# Design review: a minibinder against acylphosphatase

The target, an acylphosphatase from leotiomyceta: MSAKRIQYKVEGRVQGVNFRSFTQKTARSLGVTGFVTNASDGSVQGEAQATDDKLNDFVHHLHKGPPASSVSKVDHSDIATKPDESGFSVRY

The starting binder, 91 residues long: SLVEALEKLLAFLENFTGSASEAELRYHHSVLNEALRLASELGNEELEEDIVEVLDDVDDFVMRAMYSFSRAEVEENKARLRELIEEVKAQ

Structure prediction before any mutation:
Amino acid sequence: MSAKRIQYKVEGRVQGVNFRSFTQKTARSLGVTGFVTNASDGSVQGEAQATDDKLNDFVHHLHKGPPASSVSKVDHSDIATKPDESGFSVRY
Amino acid sequence: SLVEALEKLLAFLENFTGSASEAELRYHHSVLNEALRLASELGNEELEEDIVEVLDDVDDFVMRAMYSFSRAEVEENKARLRELIEEVKAQ
Repeated sequence: MSAKRIQYKVEGRVQGVNFRSFTQKTARSLGVTGFVTNASDGSVQGEAQATDDKLNDFVHHLHKGPPASSVSKVDHSDIATKPDESGFSVRY
Repeated sequence: SLVEALEKLLAFLENFTGSASEAELRYHHSVLNEALRLASELGNEELEEDIVEVLDDVDDFVMRAMYSFSRAEVEENKARLRELIEEVKAQ
């Protein structure tokens, strides 16, 4: 029932394929808050907060990615929740 | 304003030759972040999502261009930003 927060990392051909826009749209449709960014190592990374069921759905979509992507790995781990977070943002 | 932020991105692309210093990239990203913040304040989720999609593509282009530069792609991205600016102005 309570909110859970994860940090996540997506590896593969995931930059240059509109992954960040895809992630934001997905998160908003699922009611997930957090952010997404491109990391210097070529991965897509961020944090996500929602109920466990919603986070499982969110991670499932990260494994699929947008049409032009090729996701090879999605890692995530639990981190401390943030109170009063709203929205899901793209960060540069 | 959001229009001003988008115009700064156009100017960045106008002068972009396929490479950028660390400072230039930091400036580019600061303008992108400002534009995203202003877009979130519009109260129009559909327009905001369109803005995010275009800005994400622009950043993807800039970062990719340092490996494979194309002036045709510069012009494509500029045209998309000009269209977006007109849409925002019509709000």

The site ran from the target's Gln15–Asn18 loop along a helix bearing Arg20, Ser21, Gln24, Lys25 and Arg28, and included Val90 and Tyr92 at the C-terminus. In the starting design, the binder's acidic helix 3 lay against the loop and the basic helix, while its helix 2 met Val90 and Tyr92.

All structures and outcomes here were predicted computationally, and none was verified by experiment. Each mutant was compared with the parent sequence, meaning the best design at that point.

## p.Gly43Glu

The mutation p.Gly43Glu, in a binder loop, left the ranking essentially unchanged. Neither glycine nor glutamate made lasting contact with the target, so the added charge apparently had no partner there. The parent sequence kept Gly43.

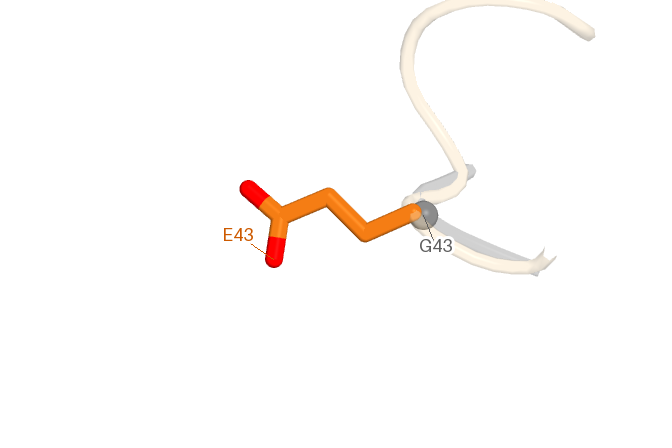
The binder's p.Gly43Glu, with no target residue near enough to draw; close-ups show old side chains in gray, new ones in orange and target residues in blue. Throughout, dashed lines are the polar contacts of just the one model drawn; some don't hold up in repeat predictions, and the text doesn't count them.

## p.Asp57Gln

In helix 3, p.Asp57Gln was predicted to strengthen binding and was carried forward. Aspartate had hydrogen-bonded to the target's Asn18, whereas glutamine only grazed it, so the contacts did not explain the gain. Removing a negative charge near the binder's Glu53, Asp56 and Asp60 may have eased repulsion within the helix.

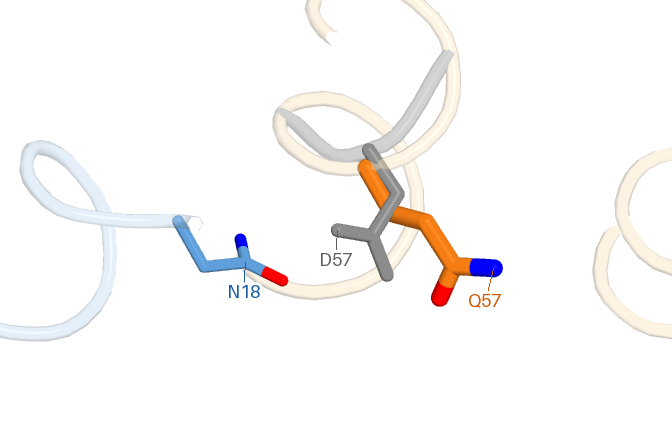
The binder's p.Asp57Gln beside target Asn18.

## p.Asp56His

The p.Asp56His mutant ranked far worse and was discarded. From the middle of helix 3, Asp56 had formed a salt bridge with the target's Arg20 and hydrogen bonds with Asn18 and the Ser21 backbone, while its own backbone bonded to Tyr92. Histidine could not be placed reliably. Its larger, mostly neutral ring was probably a poor substitute for a compact carboxylate beside an arginine.

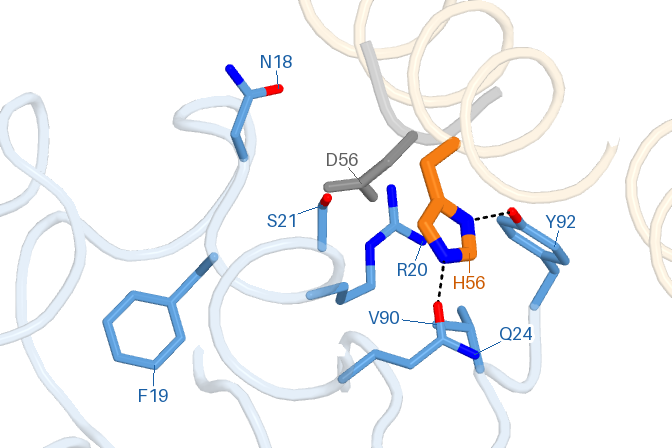
The binder's p.Asp56His among target residues including Asn18, Arg20, Ser21 and Tyr92.

## p.Glu45Met

With p.Glu45Met, early in helix 3, the design scored about level with the parent sequence. Glutamate had only brushed the target's Arg28; methionine rested against it, and binder Asp56 gained a hydrogen bond to target Tyr92. These additions brought no clear benefit, and Glu45 stayed.

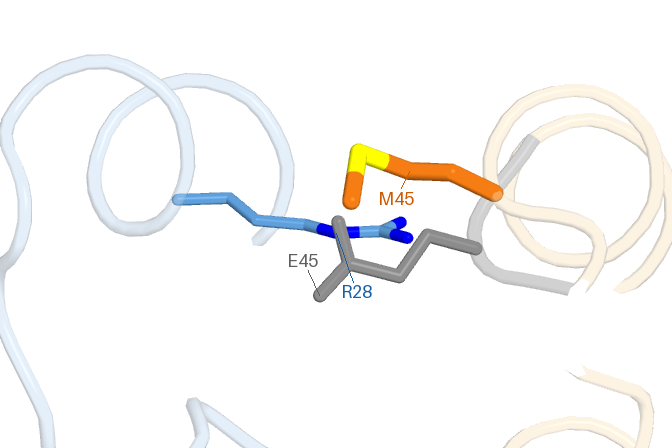
The binder's p.Glu45Met next to target Arg28.

## p.Asp56Leu

The mutation p.Asp56Leu was predicted to weaken binding greatly and was not kept. The modelled position of leucine was too uncertain to interpret. Leucine branches much as aspartate does, but its side chain can form neither salt bridges nor hydrogen bonds, which suggested that the polar links to target Asn18, Arg20 and Ser21 mattered more than shape.

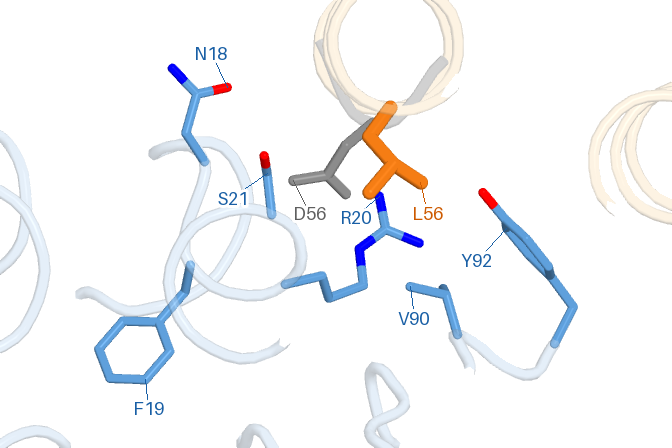
The binder's p.Asp56Leu with target residues including Asn18, Arg20 and Ser21.

## p.Leu36Ala

Shortening a helix 2 side chain with p.Leu36Ala gave a mutant that ranked better and became the parent sequence. Leucine had lain against the target's Val90 and Tyr92, which alanine scarcely reached. The reduced contact did not itself account for the gain, though a small, helix-favoring residue may have left the target's C-terminus more room to settle.

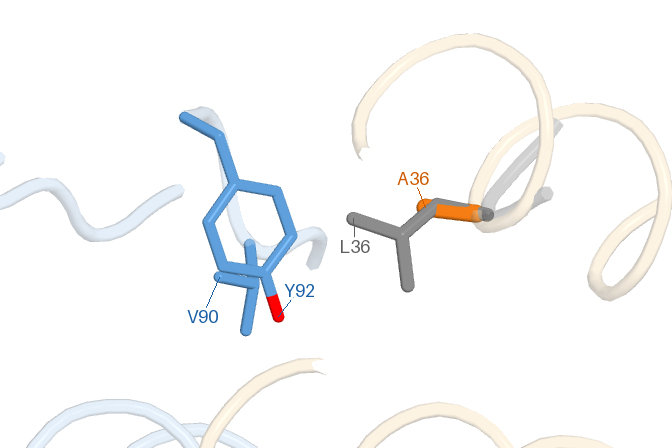
The binder's p.Leu36Ala opposite target Val90 and Tyr92.

## p.Asp56Leu in the Ala36 background

Repeated on the new parent sequence, p.Asp56Leu scored far below it and was dropped. This time leucine could be placed, against target Arg20, Ser21, Val90 and Tyr92, but aspartate's salt bridge and hydrogen bonds were gone. Binder Val52 also lost contact with target Gln24 and Val90, and binder Asp60 lost its bond to the target's Gly16 backbone. Nonpolar packing seemed unable to replace the polar network.

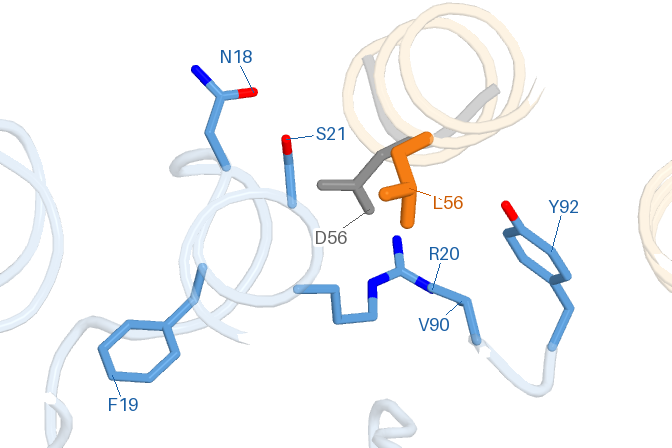
The binder's p.Asp56Leu amid target residues including Arg20, Ser21, Val90 and Tyr92.

## p.Met66Pro

Near the end of helix 3, p.Met66Pro was predicted to boost binding and was adopted. Neither residue engaged the target consistently, and binder Asp60 lost a hydrogen bond to the target's Val17 backbone, so the contacts offered no explanation. Proline often interrupts a helix and might have reshaped the end of this one.

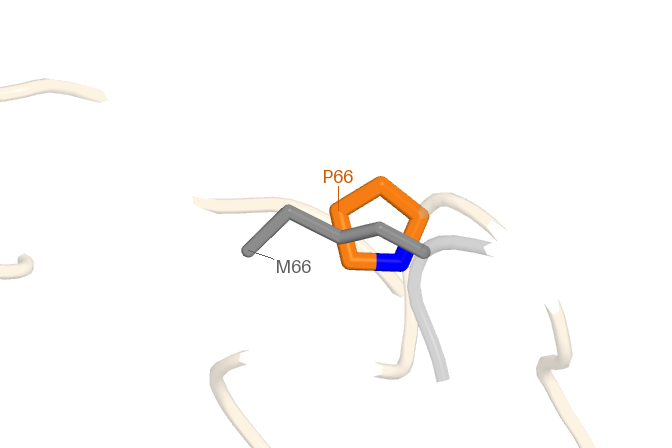
The binder's p.Met66Pro, with no target residue close enough to show.

## p.His29Lys

The helix 2 mutation p.His29Lys made little difference to the ranking. Both histidine and lysine leaned on the target's Tyr92, suggesting that lysine's long hydrocarbon stem could stand in for the ring. His29 remained in the parent sequence.

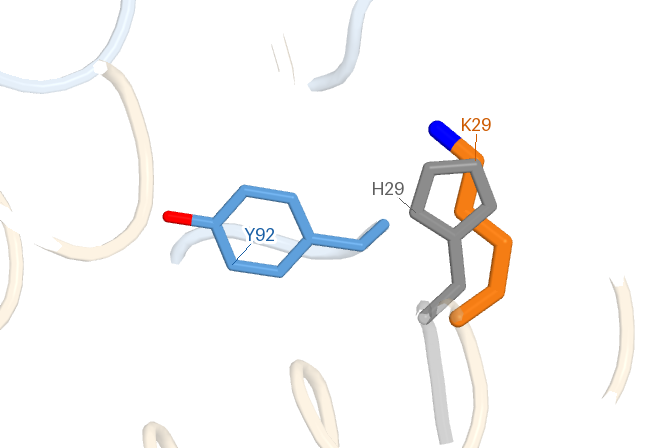
The binder's p.His29Lys beside target Tyr92.

## p.His28Phe + p.Met63Glu + p.Leu81Val

Together, p.His28Phe + p.Met63Glu + p.Leu81Val ranked far worse, and the set was rejected. Binder positions 28, in helix 2, and 81, in helix 4, had no stable target contact before or after. In helix 3, Glu63 skimmed target Gln15 and Asn38, where methionine had made no lasting contact.

Binder Leu32 and Asn33 lost their hold on target Tyr92, including the hydrogen bond to its backbone. New contacts from binder Glu48 to target Gln24 and from binder Asp56 to Tyr92 apparently did not compensate. Helix 2 may have shifted, but no single mutation could be blamed.

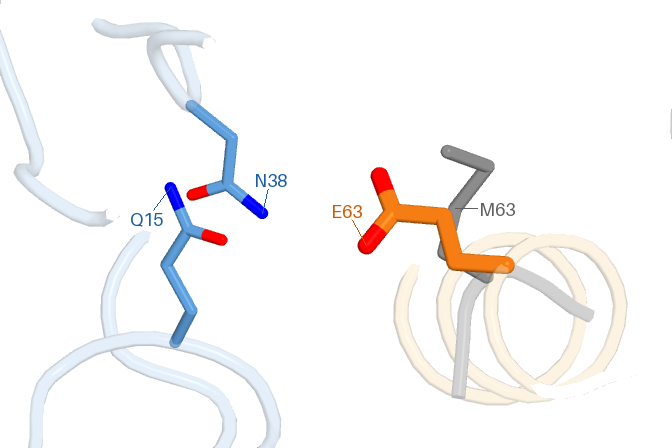
The binder's p.Met63Glu near target Gln15 and Asn38.

## p.Asp60Lys

The charge reversal p.Asp60Lys, in helix 3, was predicted to diminish binding. Aspartate had paired with the target's Arg20 and accepted hydrogen bonds from the Gly16 and Asn18 backbone; lysine retained only the packing against Gly16. Other contacts rearranged around target Gln24 and Tyr92. The likely cost was a positive group that could neither accept those bonds nor complement the arginine. Asp60 was retained.

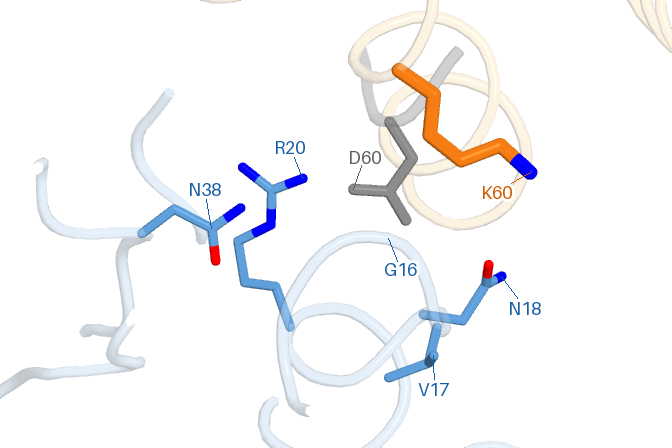
The binder's p.Asp60Lys with target Gly16, Val17, Asn18, Arg20 and Asn38.

## p.Glu22Ser

The p.Glu22Ser mutant ranked on a par with the parent sequence and was not adopted. This helix 2 position made no persistent target contact with either side chain, consistent with its size and charge mattering little.

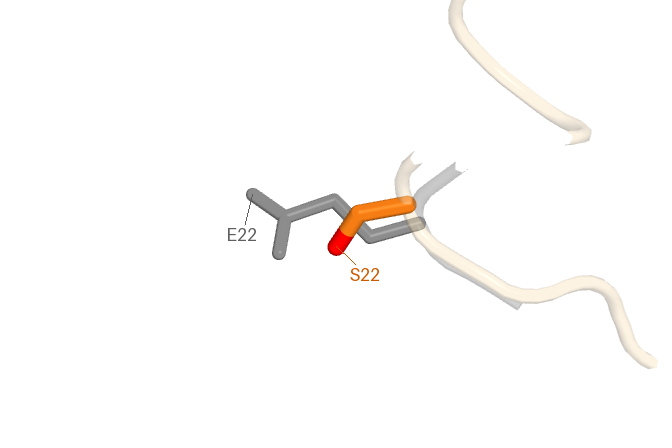
The binder's p.Glu22Ser, too far from the target for any of its residues to appear.

## p.Leu55Met

Predicted binding held roughly steady with p.Leu55Met in helix 3. Methionine took over leucine's contact with target Tyr92, as might be expected of a similarly sized nonpolar residue. Binder Asp60 gained a hydrogen bond to the target's Val17 backbone, while the backbone of binder Asp56 lost its bond to Tyr92. Leu55 stayed.

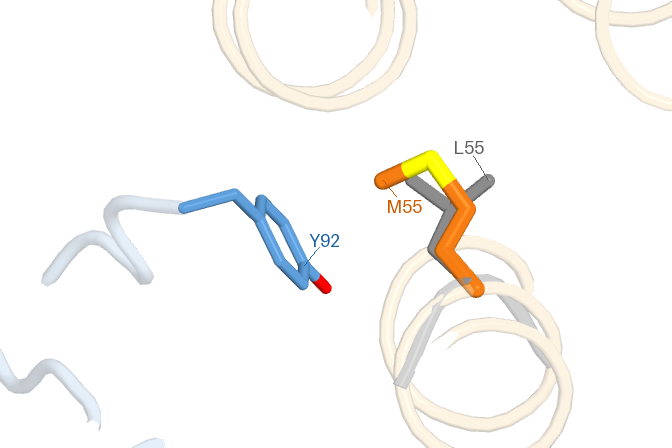
The binder's p.Leu55Met alongside target Tyr92.

## p.Glu22Ser + p.His29Lys + p.Leu84Lys

The combination p.Glu22Ser + p.His29Lys + p.Leu84Lys scored far below the parent sequence and was discarded. Binder positions 22 and 84 remained off the interface, and Lys29 still met target Tyr92. However, binder Leu32 and Asp59 lost their packing with that tyrosine and Asn33 its hydrogen bond, although Met63 gained contact with target Gln15.

The first two mutations had each been neutral alone, which cast suspicion on p.Leu84Lys in helix 4. A charge there may have disturbed the binder's hydrophobic core, though a combined effect was not excluded.

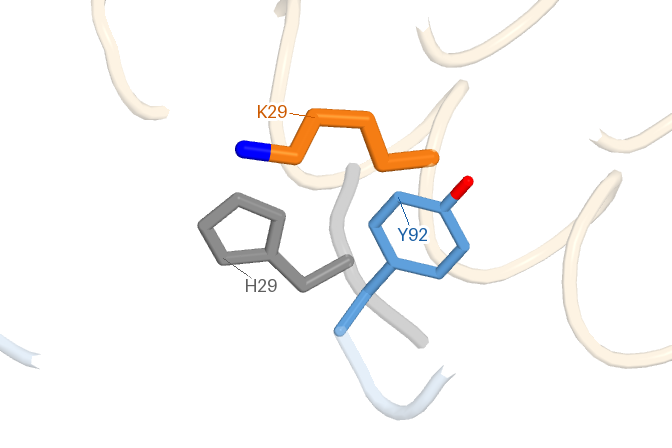
The p.His29Lys component of this mutant, with target Tyr92.

## p.His28Phe + p.His29Lys + p.Arg71Glu

The mutant carrying p.His28Phe + p.His29Lys + p.Arg71Glu ranked better, and all three mutations entered the parent sequence. Lys29 preserved histidine's contact with target Tyr92, while positions 28 and 71, the latter in helix 4, stayed without a regular target partner.

Binder Asp56 shifted its backbone hydrogen bond from target Tyr92 to Arg20, and its packing from Ser21 to Tyr92. Binder Asp60 lost its bond to the target's Gly16 backbone. These mixed changes gave no clear explanation, and although p.His29Lys had been neutral alone, the gain could not be assigned to any one mutation.

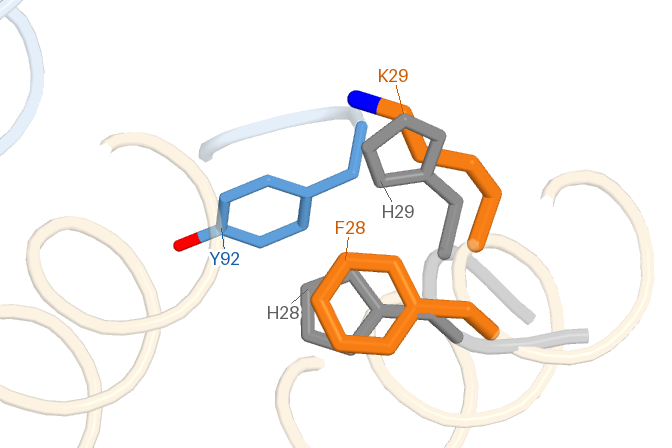
The binder's p.His29Lys and p.His28Phe, shown with target Tyr92.

## p.Lys29Gln + p.Glu45Leu + p.Asp59Met

Combining p.Lys29Gln + p.Glu45Leu + p.Asp59Met was predicted to weaken binding sharply, so the parent sequence stood. Gln29 maintained contact with target Tyr92, and Leu45, like glutamate, hardly reached target Arg28. Met59 stayed against Tyr92 but forfeited aspartate's salt bridge with target Arg20.

Elsewhere, binder Asp56 lost its packing with Tyr92, while Val52 gained contact with target Ser21 and binder Asp60 regained its bond to the target's Gly16 backbone. The missing salt bridge was a plausible cause of the decline, but p.Asp59Met was never tested alone.

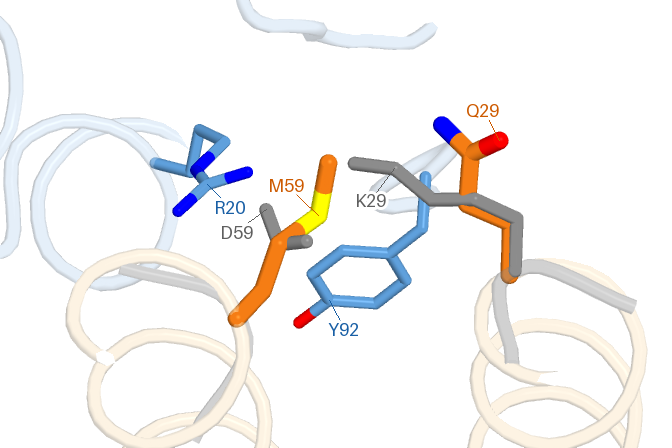
The binder's p.Asp59Met and p.Lys29Gln with target Arg20 and Tyr92.

## p.Lys29Phe

Introducing an aromatic ring with p.Lys29Phe did not appreciably move the ranking. Phenylalanine sat against target Tyr92 as lysine had, with no evident advantage from bringing the rings together. Lys29 was kept.

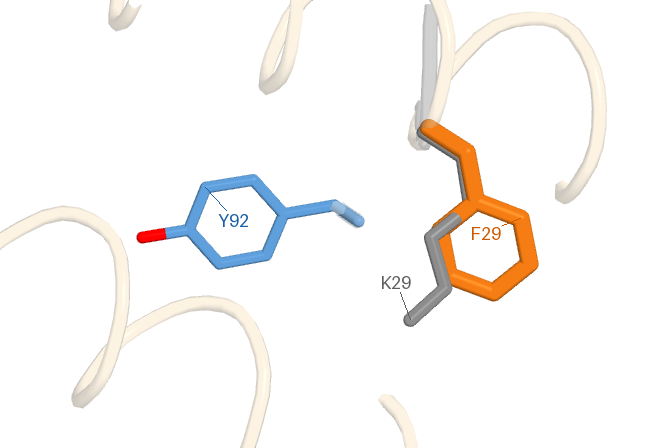
The binder's p.Lys29Phe next to target Tyr92.

## The resulting design

The best design carried p.His28Phe + p.His29Lys + p.Leu36Ala + p.Asp57Gln + p.Met66Pro + p.Arg71Glu. It ranked far better than the starting binder, and its interface was predicted with confidence.

Its sequence was: SLVEALEKLLAFLENFTGSASEAELRYFKSVLNEAARLASELGNEELEEDIVEVLDQVDDFVMRAPYSFSEAEVEENKARLRELIEEVKAQ

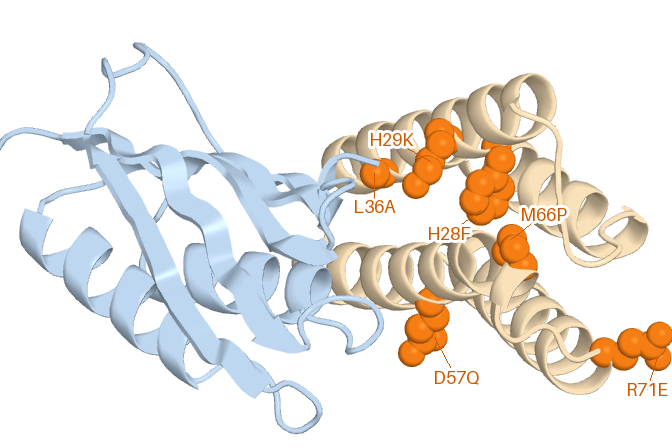
The whole final complex, with the target in pale blue, the binder in pale orange and side chains that differ from the start as orange spheres.

## What the target wanted from a binder

Above all, the predictions favored short acidic side chains around the target's Arg20, supplied by binder Asp56, Asp59 and Asp60. The evidence was strongest for Asp56, which also bonded to the target's Ser21 backbone and tolerated neither histidine nor leucine. Aspartate was preferred to lysine at position 60, while support for Asp59 came from a combined mutant. Further along the interface, binder Glu48 and Glu49 paired with target Arg28, and binder Val52 covered target Gln24 and Val90, though these positions were never varied.

The predictions also favored enclosing the target's Tyr92 with nonpolar Leu32 and Leu55 and hydrogen-bonding Asn33 from the binder. Methionine served about equally at position 55, and histidine, lysine or phenylalanine at 29. Nearby, small alanine was preferred to leucine at 36, and neutral glutamine to aspartate at 57, so more contact did not always mean stronger predicted binding. Proline at 66 helped without any lasting target contact.

The changes to avoid, on these predictions, were those that removed a carboxylate facing Arg20 or loosened helix 2 from Tyr92. That loosening appeared in both combinations that replaced a helix 4 leucine, making binder Leu81 and Leu84 prudent to keep even though they lay outside the interface.